Researcher: The target is a DUF1905 domain-containing protein from Alphaproteobacteria.

Target sequence: MTDTLALTAPLTRWQGDRGTYHLVVIEGDHAEAIAMHARLQKLEYGTRRGFGSVKVMARIGDTRWKSSVFPQDKQSEWILLVSKKVMRAEDLAEGDPVTLELELL

Starting binder: QDDDELDRIFYRAYRRAMRVARRIAAASPGMSADALRRLEEEIVLDYGAQAYVRYADGGEDEDEEEEEQ

Predicted structure:
């Protein structure tokens, strides 16, 4: 069963020790849906590959790409990384509202 | 096989991140469980993000962790 989420959130710049990244924070009812998907995958496969992450097919505008979302704050939030290639393709900058579709894989 | 490669990239990044997190936890016996969890999440995100950017962008802003092909 494949779930698809649609939401709008700001593109956020995040500074880590290894670099600067751009991401979208997913929260609220959408975060709950991702958490449930992750729980079902763990039960179904009996093994988790370490991250707690969920594979997704992401879409912004006309650009689609495979990625993963990462859990934060006890799975109350999930992070989608947005590459420079996607930002250039969709002309995105920090702070821009992003309309995002996520197909949970 | 794109799906398998992405899984391998994130799994390797996770293992590296957790090694760093465990060393910090061992050196910081006074940290609360919540503080340790937040630290782990930050390190995992940082390592995963770098691995993803190298995969997705082809290493355009390359560092010492460049993968040779």
């Amino acid at each position: 069963m494949t779930d698809t989420l649609a939401l709008t959130a700001p593109l956020t710049r995040w500074q880590g020790d290894r670099g600067t990244y751009h991401l979208v924070v997913i929260e609220g009812d959408h975060a709950e849906a991702i958490a449930m998907h992750a729980r079902l995958q763990k039960l179904e496969y009996g093994t988790r590959r370490g991250f707690g992450s969920v594979k997704v097919m992401a879409r912004i505008g006309d650009t689609r790409w495979k990625s993963s979302v990462f859990p934060q704050d006890k799975q109350s939030e999930w992070i989608l990384l947005v590459s420079k290639k996607v930002m250039r393709a969709e002309d995105l900058a920090e702070g821009d509202p992003v309309t995002l579709e996520l197909e949970l894989l | 096989q794109d799906d398998d490669e992405l899984d391998r990239i994130f799994y390797r990044a996770y293992r590296r991140a957790m090694r760093v997190a465990r060393r910090i936890a061992a050196a910081s016996p006074g940290m609360s469980a919540d503080a340790l969890r937040r630290l782990e999440e930050e390190i995992v995100l940082d390592y995963g993000a770098q691995a993803y950017v190298r995969y997705a962008d082809g290493g355009e802003d390359e560092d010492e962790e460049e993968e040779e092909q």

Modeller: All structures and binding outcomes here are predicted from modelled complexes, not measured.

Researcher: In the first round, do F10H, E41K and E65F make a poorer binder than the starting design, our reference?

Modeller: Yes, far poorer by prediction, with no reliable placement on the target. In the reference, binder Phe10 rests against target Phe51, Ser68 and Phe70, while binder Glu41 hydrogen-bonds to the backbone of target Asp73. Binder Glu65 has no stable contact. A more polar ring or a reversed charge could be costly, but the changes cannot be separated.

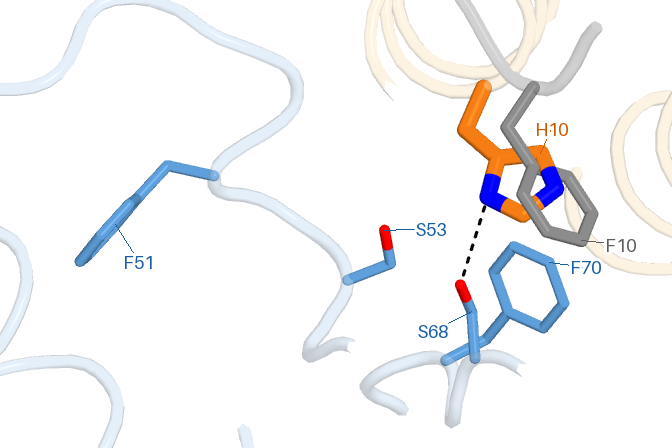
F10H beside target Phe51, Ser68 and Phe70, with the old side chain gray, the new one orange and target residues blue. Each close-up shows one of several predicted models, with close polar atoms joined by dashes; the text counts only contacts that most of the models share.

Researcher: How would you characterise the effect of E42R and Q50S on the bound state?

Modeller: It is predicted to be stabilised, and this becomes the reference. On the binder's second helix, Arg42 lies against target Trp14, which Glu42 only grazes. Ser50 keeps a hydrogen bond to target Arg18, though it loses Gln50's bond to that residue's backbone. Arginine often pairs well with aromatic rings, but either change could account for the gain.

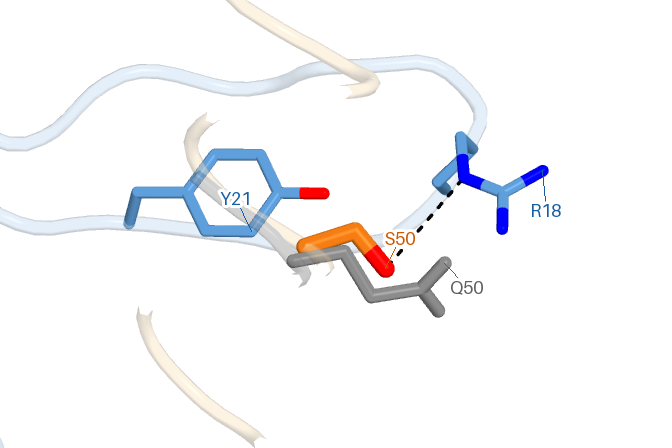
Q50S with target Arg18 and Tyr21.

Researcher: Suppose D3P, Y47N and Y52K are introduced. What happens to binding?

Modeller: It probably weakens greatly, and no dependable complex emerges. The changes remove binder Asp3's salt bridge to target Lys66, and the rings of binder Tyr47, against target Arg18, and Tyr52, against target Leu81. Any of these losses might matter.

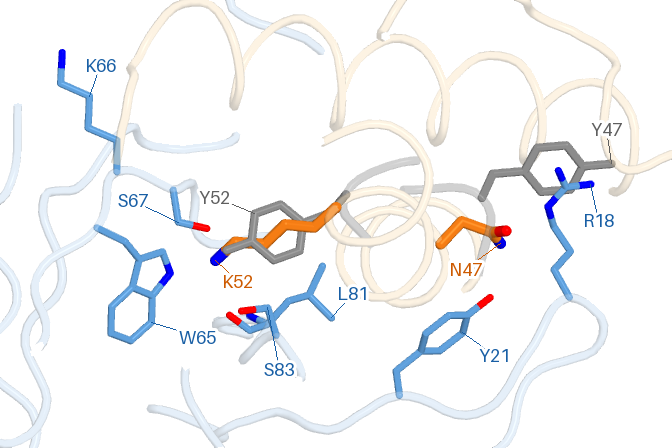
Y52K and Y47N, laid onto the earlier design's pose, near target Arg18, Trp65 and Leu81.

Researcher: Tell me whether Y11R, E40R and E41D leave binding better or worse.

Modeller: Better, in the prediction, so all three carry forward. Binder Asp41 keeps Glu41's contacts with target Gln72 and Asp73, and adds a hydrogen bond from its own backbone to Gln72. Neither new arginine touches the target consistently, and salt bridges from binder Asp7 and Glu60 disappear. The shorter acid may fit more closely, but it is not tested alone.

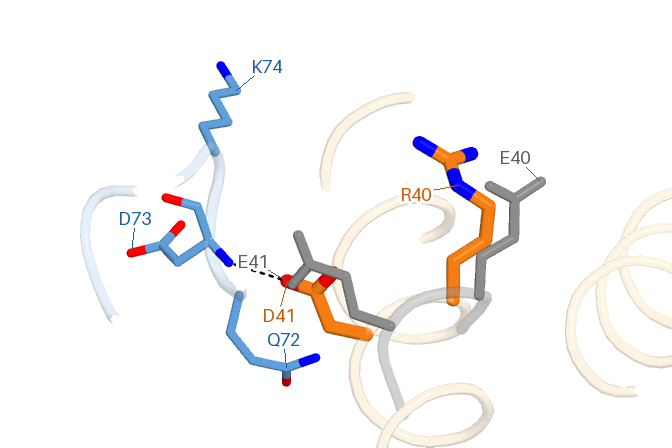
E41D and E40R near target Gln72, Asp73 and Lys74.

Researcher: Following R16P and G48N, how does the binder compare with the reference?

Modeller: It is expected to bind comparably, and neither change is kept. Pro16 removes a binder arginine near the like charge of target Arg18, but proline tends to disrupt helices. Binder Asn48 reaches target Phe51 and Phe70, which Gly48 does not, although a polar amide may gain little against those rings.

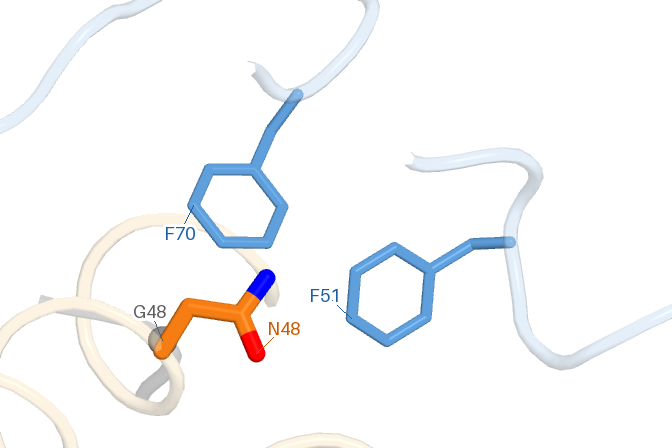
G48N with target Phe51 and Phe70.

Researcher: What's the verdict on D46N?

Modeller: Unfavourable, with weaker predicted binding. Binder Asp46 hydrogen-bonds to the backbone of target Asp17 and Arg18, and to target Tyr21. Asn46 still bonds to Asp17 but loses the other partners. A carboxylate accepts hydrogen bonds well from backbone NH groups, which seems to outweigh its repulsion from Asp17.

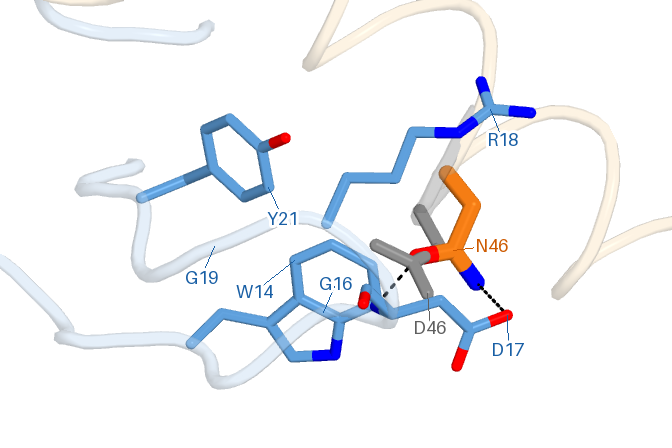
D46N with target Trp14, Asp17, Arg18 and Tyr21.

Researcher: Is the variant with D41L, L45F and A49V a poorer binder?

Modeller: Yes, it is predicted to be much poorer, and its position on the target is uncertain. Binder Leu45 normally sits against target Trp14 and Leu23, and binder Ala49 against target Tyr21 and Leu81. Larger side chains may crowd these sites, while leucine cannot make binder Asp41's side-chain hydrogen bonds. No single cause is isolated.

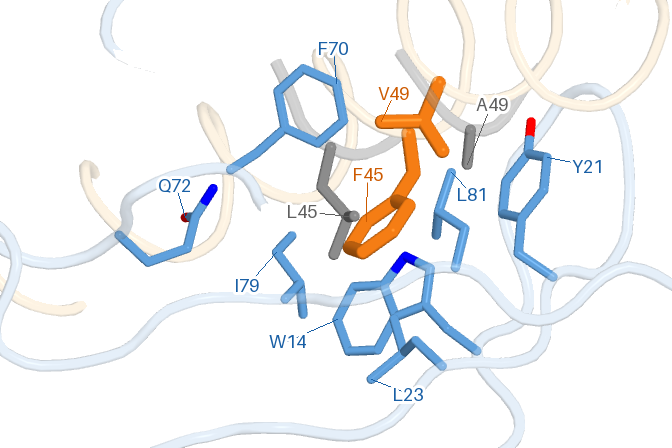
L45F and A49V among target Trp14, Tyr21, Leu23 and Leu81.

Researcher: What does G48L do to the bound state?

Modeller: It is strongly stabilised in the model, giving a new reference. Binder Gly48 only brushes target Leu81, whereas Leu48 nestles against target Phe51 and Phe70. Asparagine reaches the same rings without a net gain, albeit alongside R16P, so burying a nonpolar side chain is the likely benefit. Leucine also favours a helix more than glycine does.

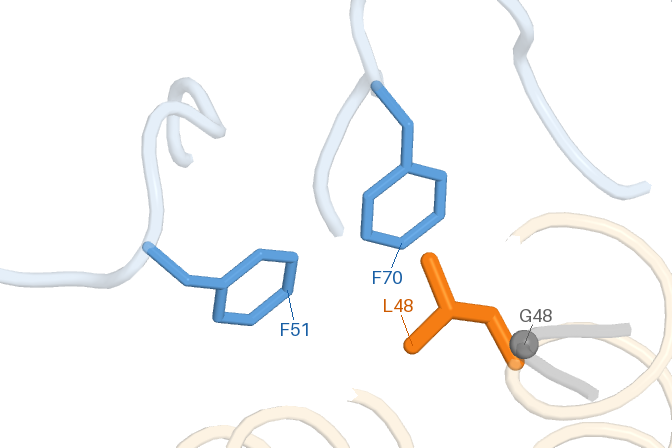
G48L with target Phe51 and Phe70.

Researcher: Suppose the binder takes Y52H and E62P. What then?

Modeller: Probably little change, so the reference stands. Binder His52 loses Tyr52's hydrogen bond to target Trp65 but still lies against target Leu81 and Ser83. Binder position 62, in the third helix, has no lasting target contact with either residue.

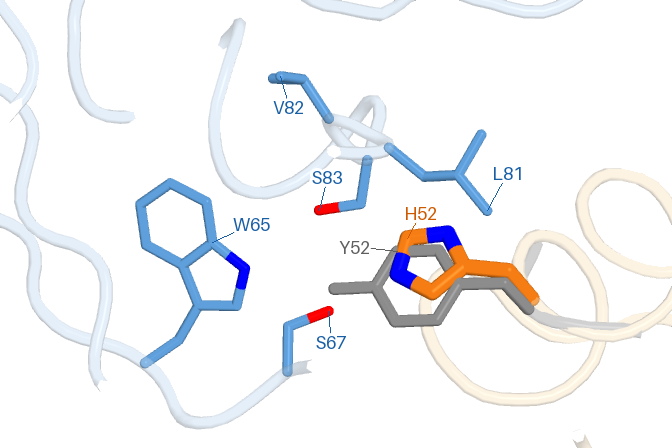
Y52H with target Trp65, Leu81 and Ser83.

Researcher: Does E62P alone leave binding better or worse?

Modeller: Neither; predicted binding is about equal, and the change is not kept. Both side chains stay clear of the target, which may explain why even proline is tolerated.

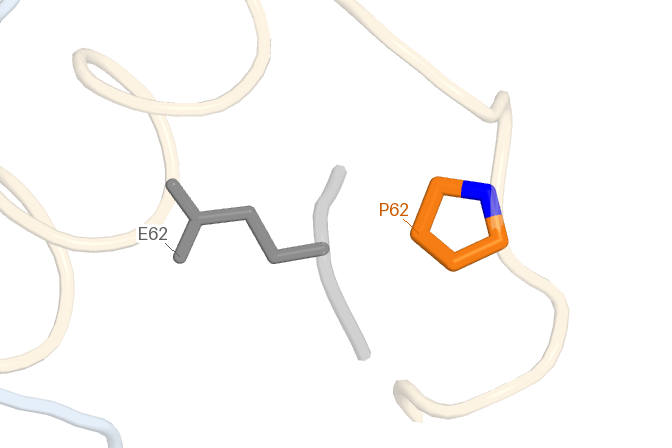
E62P, with the old binder laid onto the new pose and no target residue close enough to draw.

Researcher: After R37N, S50I and D57W, how does the binder compare?

Modeller: It is predicted to bind far worse. Binder Asn37 loses Arg37's salt bridge to target Asp73, and binder Ile50 loses Ser50's contact with target Tyr21. Binder Trp57 touches target Lys84, Lys85 and Arg88, but gives up Asp57's hydrogen bonds to the backbone of those lysines. Bulk seems a poor substitute for these polar links, though the losses come together.

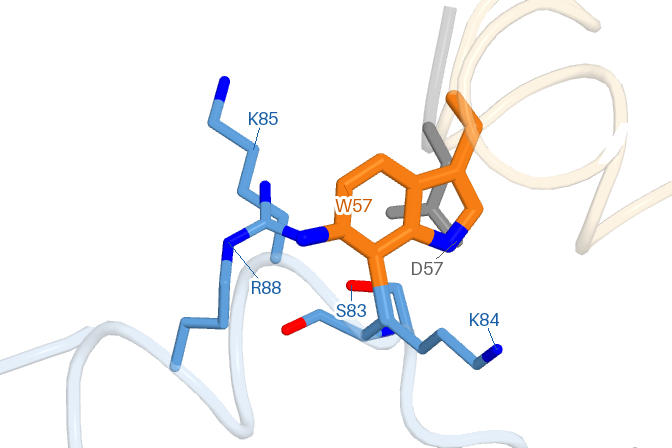
D57W with target Ser83, Lys84, Lys85 and Arg88.

Researcher: And the verdict on Y52H by itself?

Modeller: Neutral, with predicted binding unchanged, so Tyr52 stays. Binder His52 again keeps contact with target Leu81 and Ser83, and binder Phe10 also reaches Leu81. The hydrogen bond to target Trp65 appears dispensable.

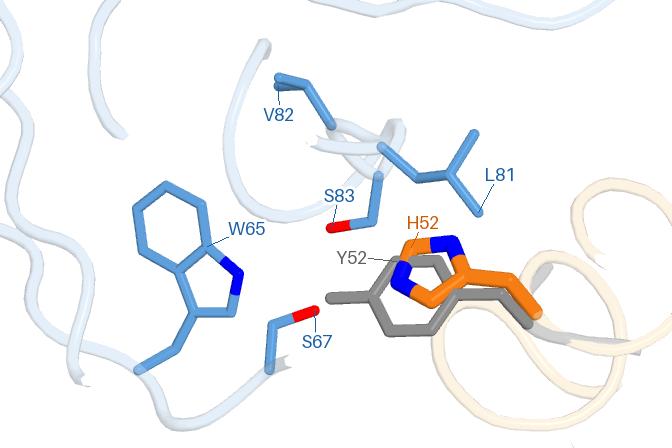
Y52H alone, beside target Trp65, Leu81 and Ser83.

Researcher: Does V53A make a poorer binder?

Modeller: No, an equivalent one by prediction, and it is not adopted. Binder Ala53 touches target Tyr21 as Val53 does. Binder Asp46 loses its hydrogen bonds to Tyr21, suggesting that its bonds to the target's loop backbone matter more.

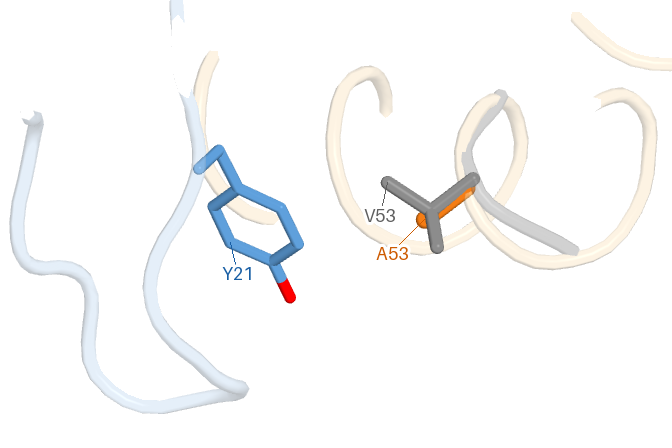
V53A with target Tyr21.

Researcher: How does G59E affect the bound state?

Modeller: It is essentially unaltered in the model, so Gly59 remains. Neither residue at this binder loop position engages the target steadily, so the added charge apparently finds no partner.

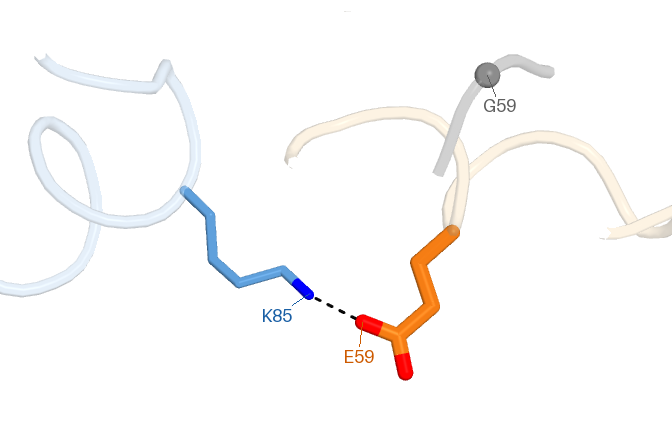
G59E near target Lys85, with the old binder laid onto the new pose.

Researcher: Suppose L6E is introduced. What happens?

Modeller: Binding likely weakens. Leu6, in the binder's first helix, only skims target Lys66 and Ser67. Glu6 forms a salt bridge with target Lys55, as does binder Asp7. These contacts do not explain the decline, but they show that added salt bridges need not improve a prediction.

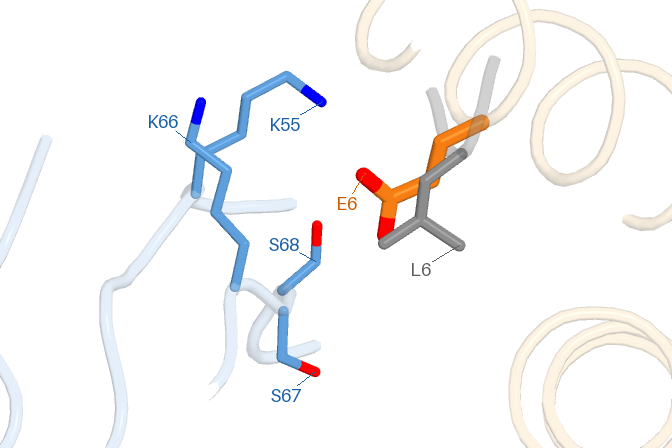
L6E with target Lys55, Lys66 and Ser67.

Researcher: Is binding better or worse with R11Y?

Modeller: Neither; the prediction is about level, and Arg11 stays. Binder Arg11 now leans on target Phe51, while the restored tyrosine meets target Gly50. Their equivalence hints that Y11R is not the main source of the earlier gain.

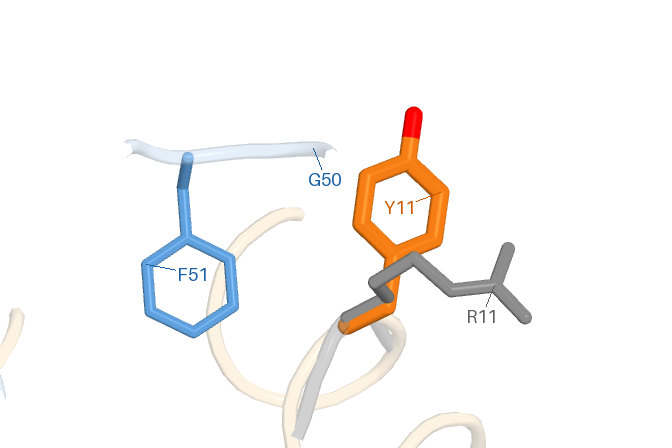
R11Y with target Gly50 and Phe51.

Researcher: Following Y52H and E65D, how does the binder compare?

Modeller: It is expected to bind comparably, leaving the reference in place. Binder His52 retains the contacts with target Leu81 and Ser83. Binder Asp65, like Glu65, makes no regular target contact.

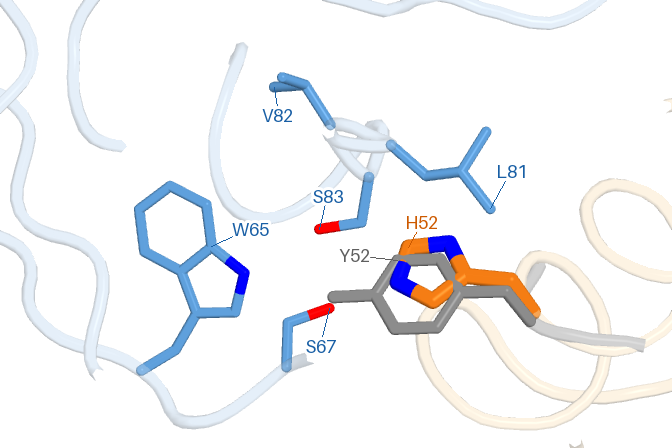
Y52H in the variant with E65D, near target Trp65, Leu81 and Ser83.

Researcher: What's the verdict on L6R, L48F and D57L?

Modeller: Unfavourable, with much weaker predicted binding. Binder Arg6 gains a hydrogen bond to the backbone of target Ser67 but lies against the like-charged target Lys55. Binder Phe48 keeps target Phe70 and loses Phe51, while binder Leu57 drops Asp57's bonds to the backbone of target Lys84 and Lys85. Each could contribute.

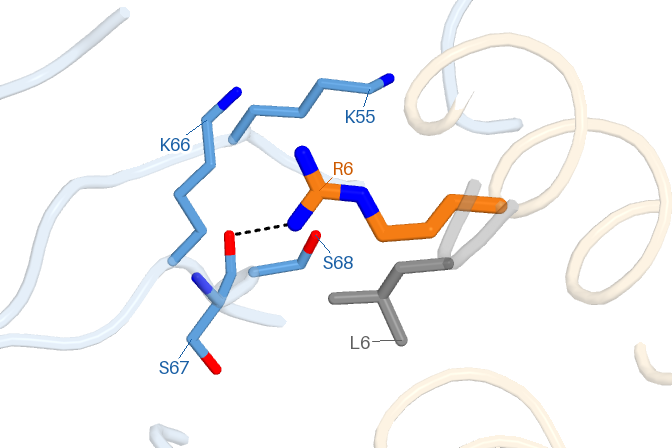
L6R with target Lys55, Lys66 and Ser67.

Researcher: Do S28N and Y52H give a poorer binder?

Modeller: No, they are predicted to be equivalent and are not kept. Binder position 28 is in a loop with no persistent target contact either way. Binder His52 once more trades away the bond to target Trp65 while staying against Leu81 and Ser83.

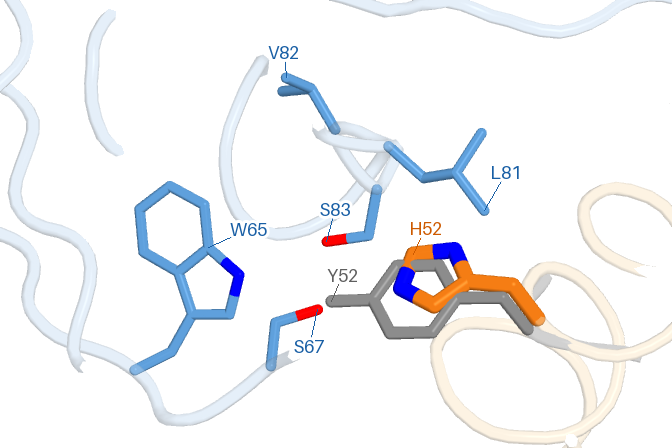
Y52H in the variant with S28N, near target Trp65, Leu81 and Ser83.

Researcher: Which design is best overall?

Modeller: The one carrying Y11R, E40R, E41D, E42R, G48L and Q50S. It has a confidently modelled interface and is predicted to bind far better than the start.

Final binder: QDDDELDRIFRRAYRRAMRVARRIAAASPGMSADALRRLRDRIVLDYLASAYVRYADGGEDEDEEEEEQ

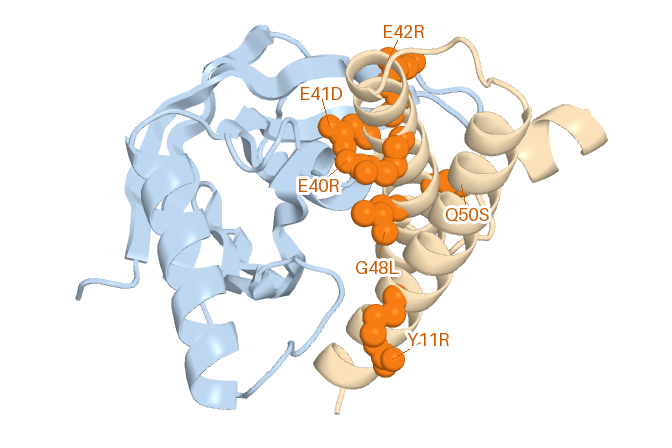
The final complex, with the target pale blue, the binder pale orange and side chains that differ from the start as orange spheres.

Researcher: What does this target want from a binder?

Modeller: The predictions favour a nonpolar centre with polar anchors around it, carried mostly by the binder's second helix. The clearest evidence supports binder Leu48 against target Phe51 and Phe70, and binder Asp46 bonding to the backbone of target Asp17 and Arg18.

Combined changes give weaker support for keeping binder Phe10 on those same rings, and Leu45 and the small Ala49 in the centre. The same goes for binder Arg37 and Asp41 near target Asp73, Arg42 on target Trp14, Tyr47 and Ser50 by target Arg18, and Asp57 at the backbone of target Lys84 and Lys85. Binder position 52 accepts tyrosine or histidine, and position 53 valine or alanine.

The predictions argue against asparagine at binder position 46 and glutamate at 6, and more tentatively against enlarging central residues beyond these choices or making the polar anchors hydrophobic. Changes at binder positions 28, 59 and 62, which lack stable target contacts, bring no predicted gain.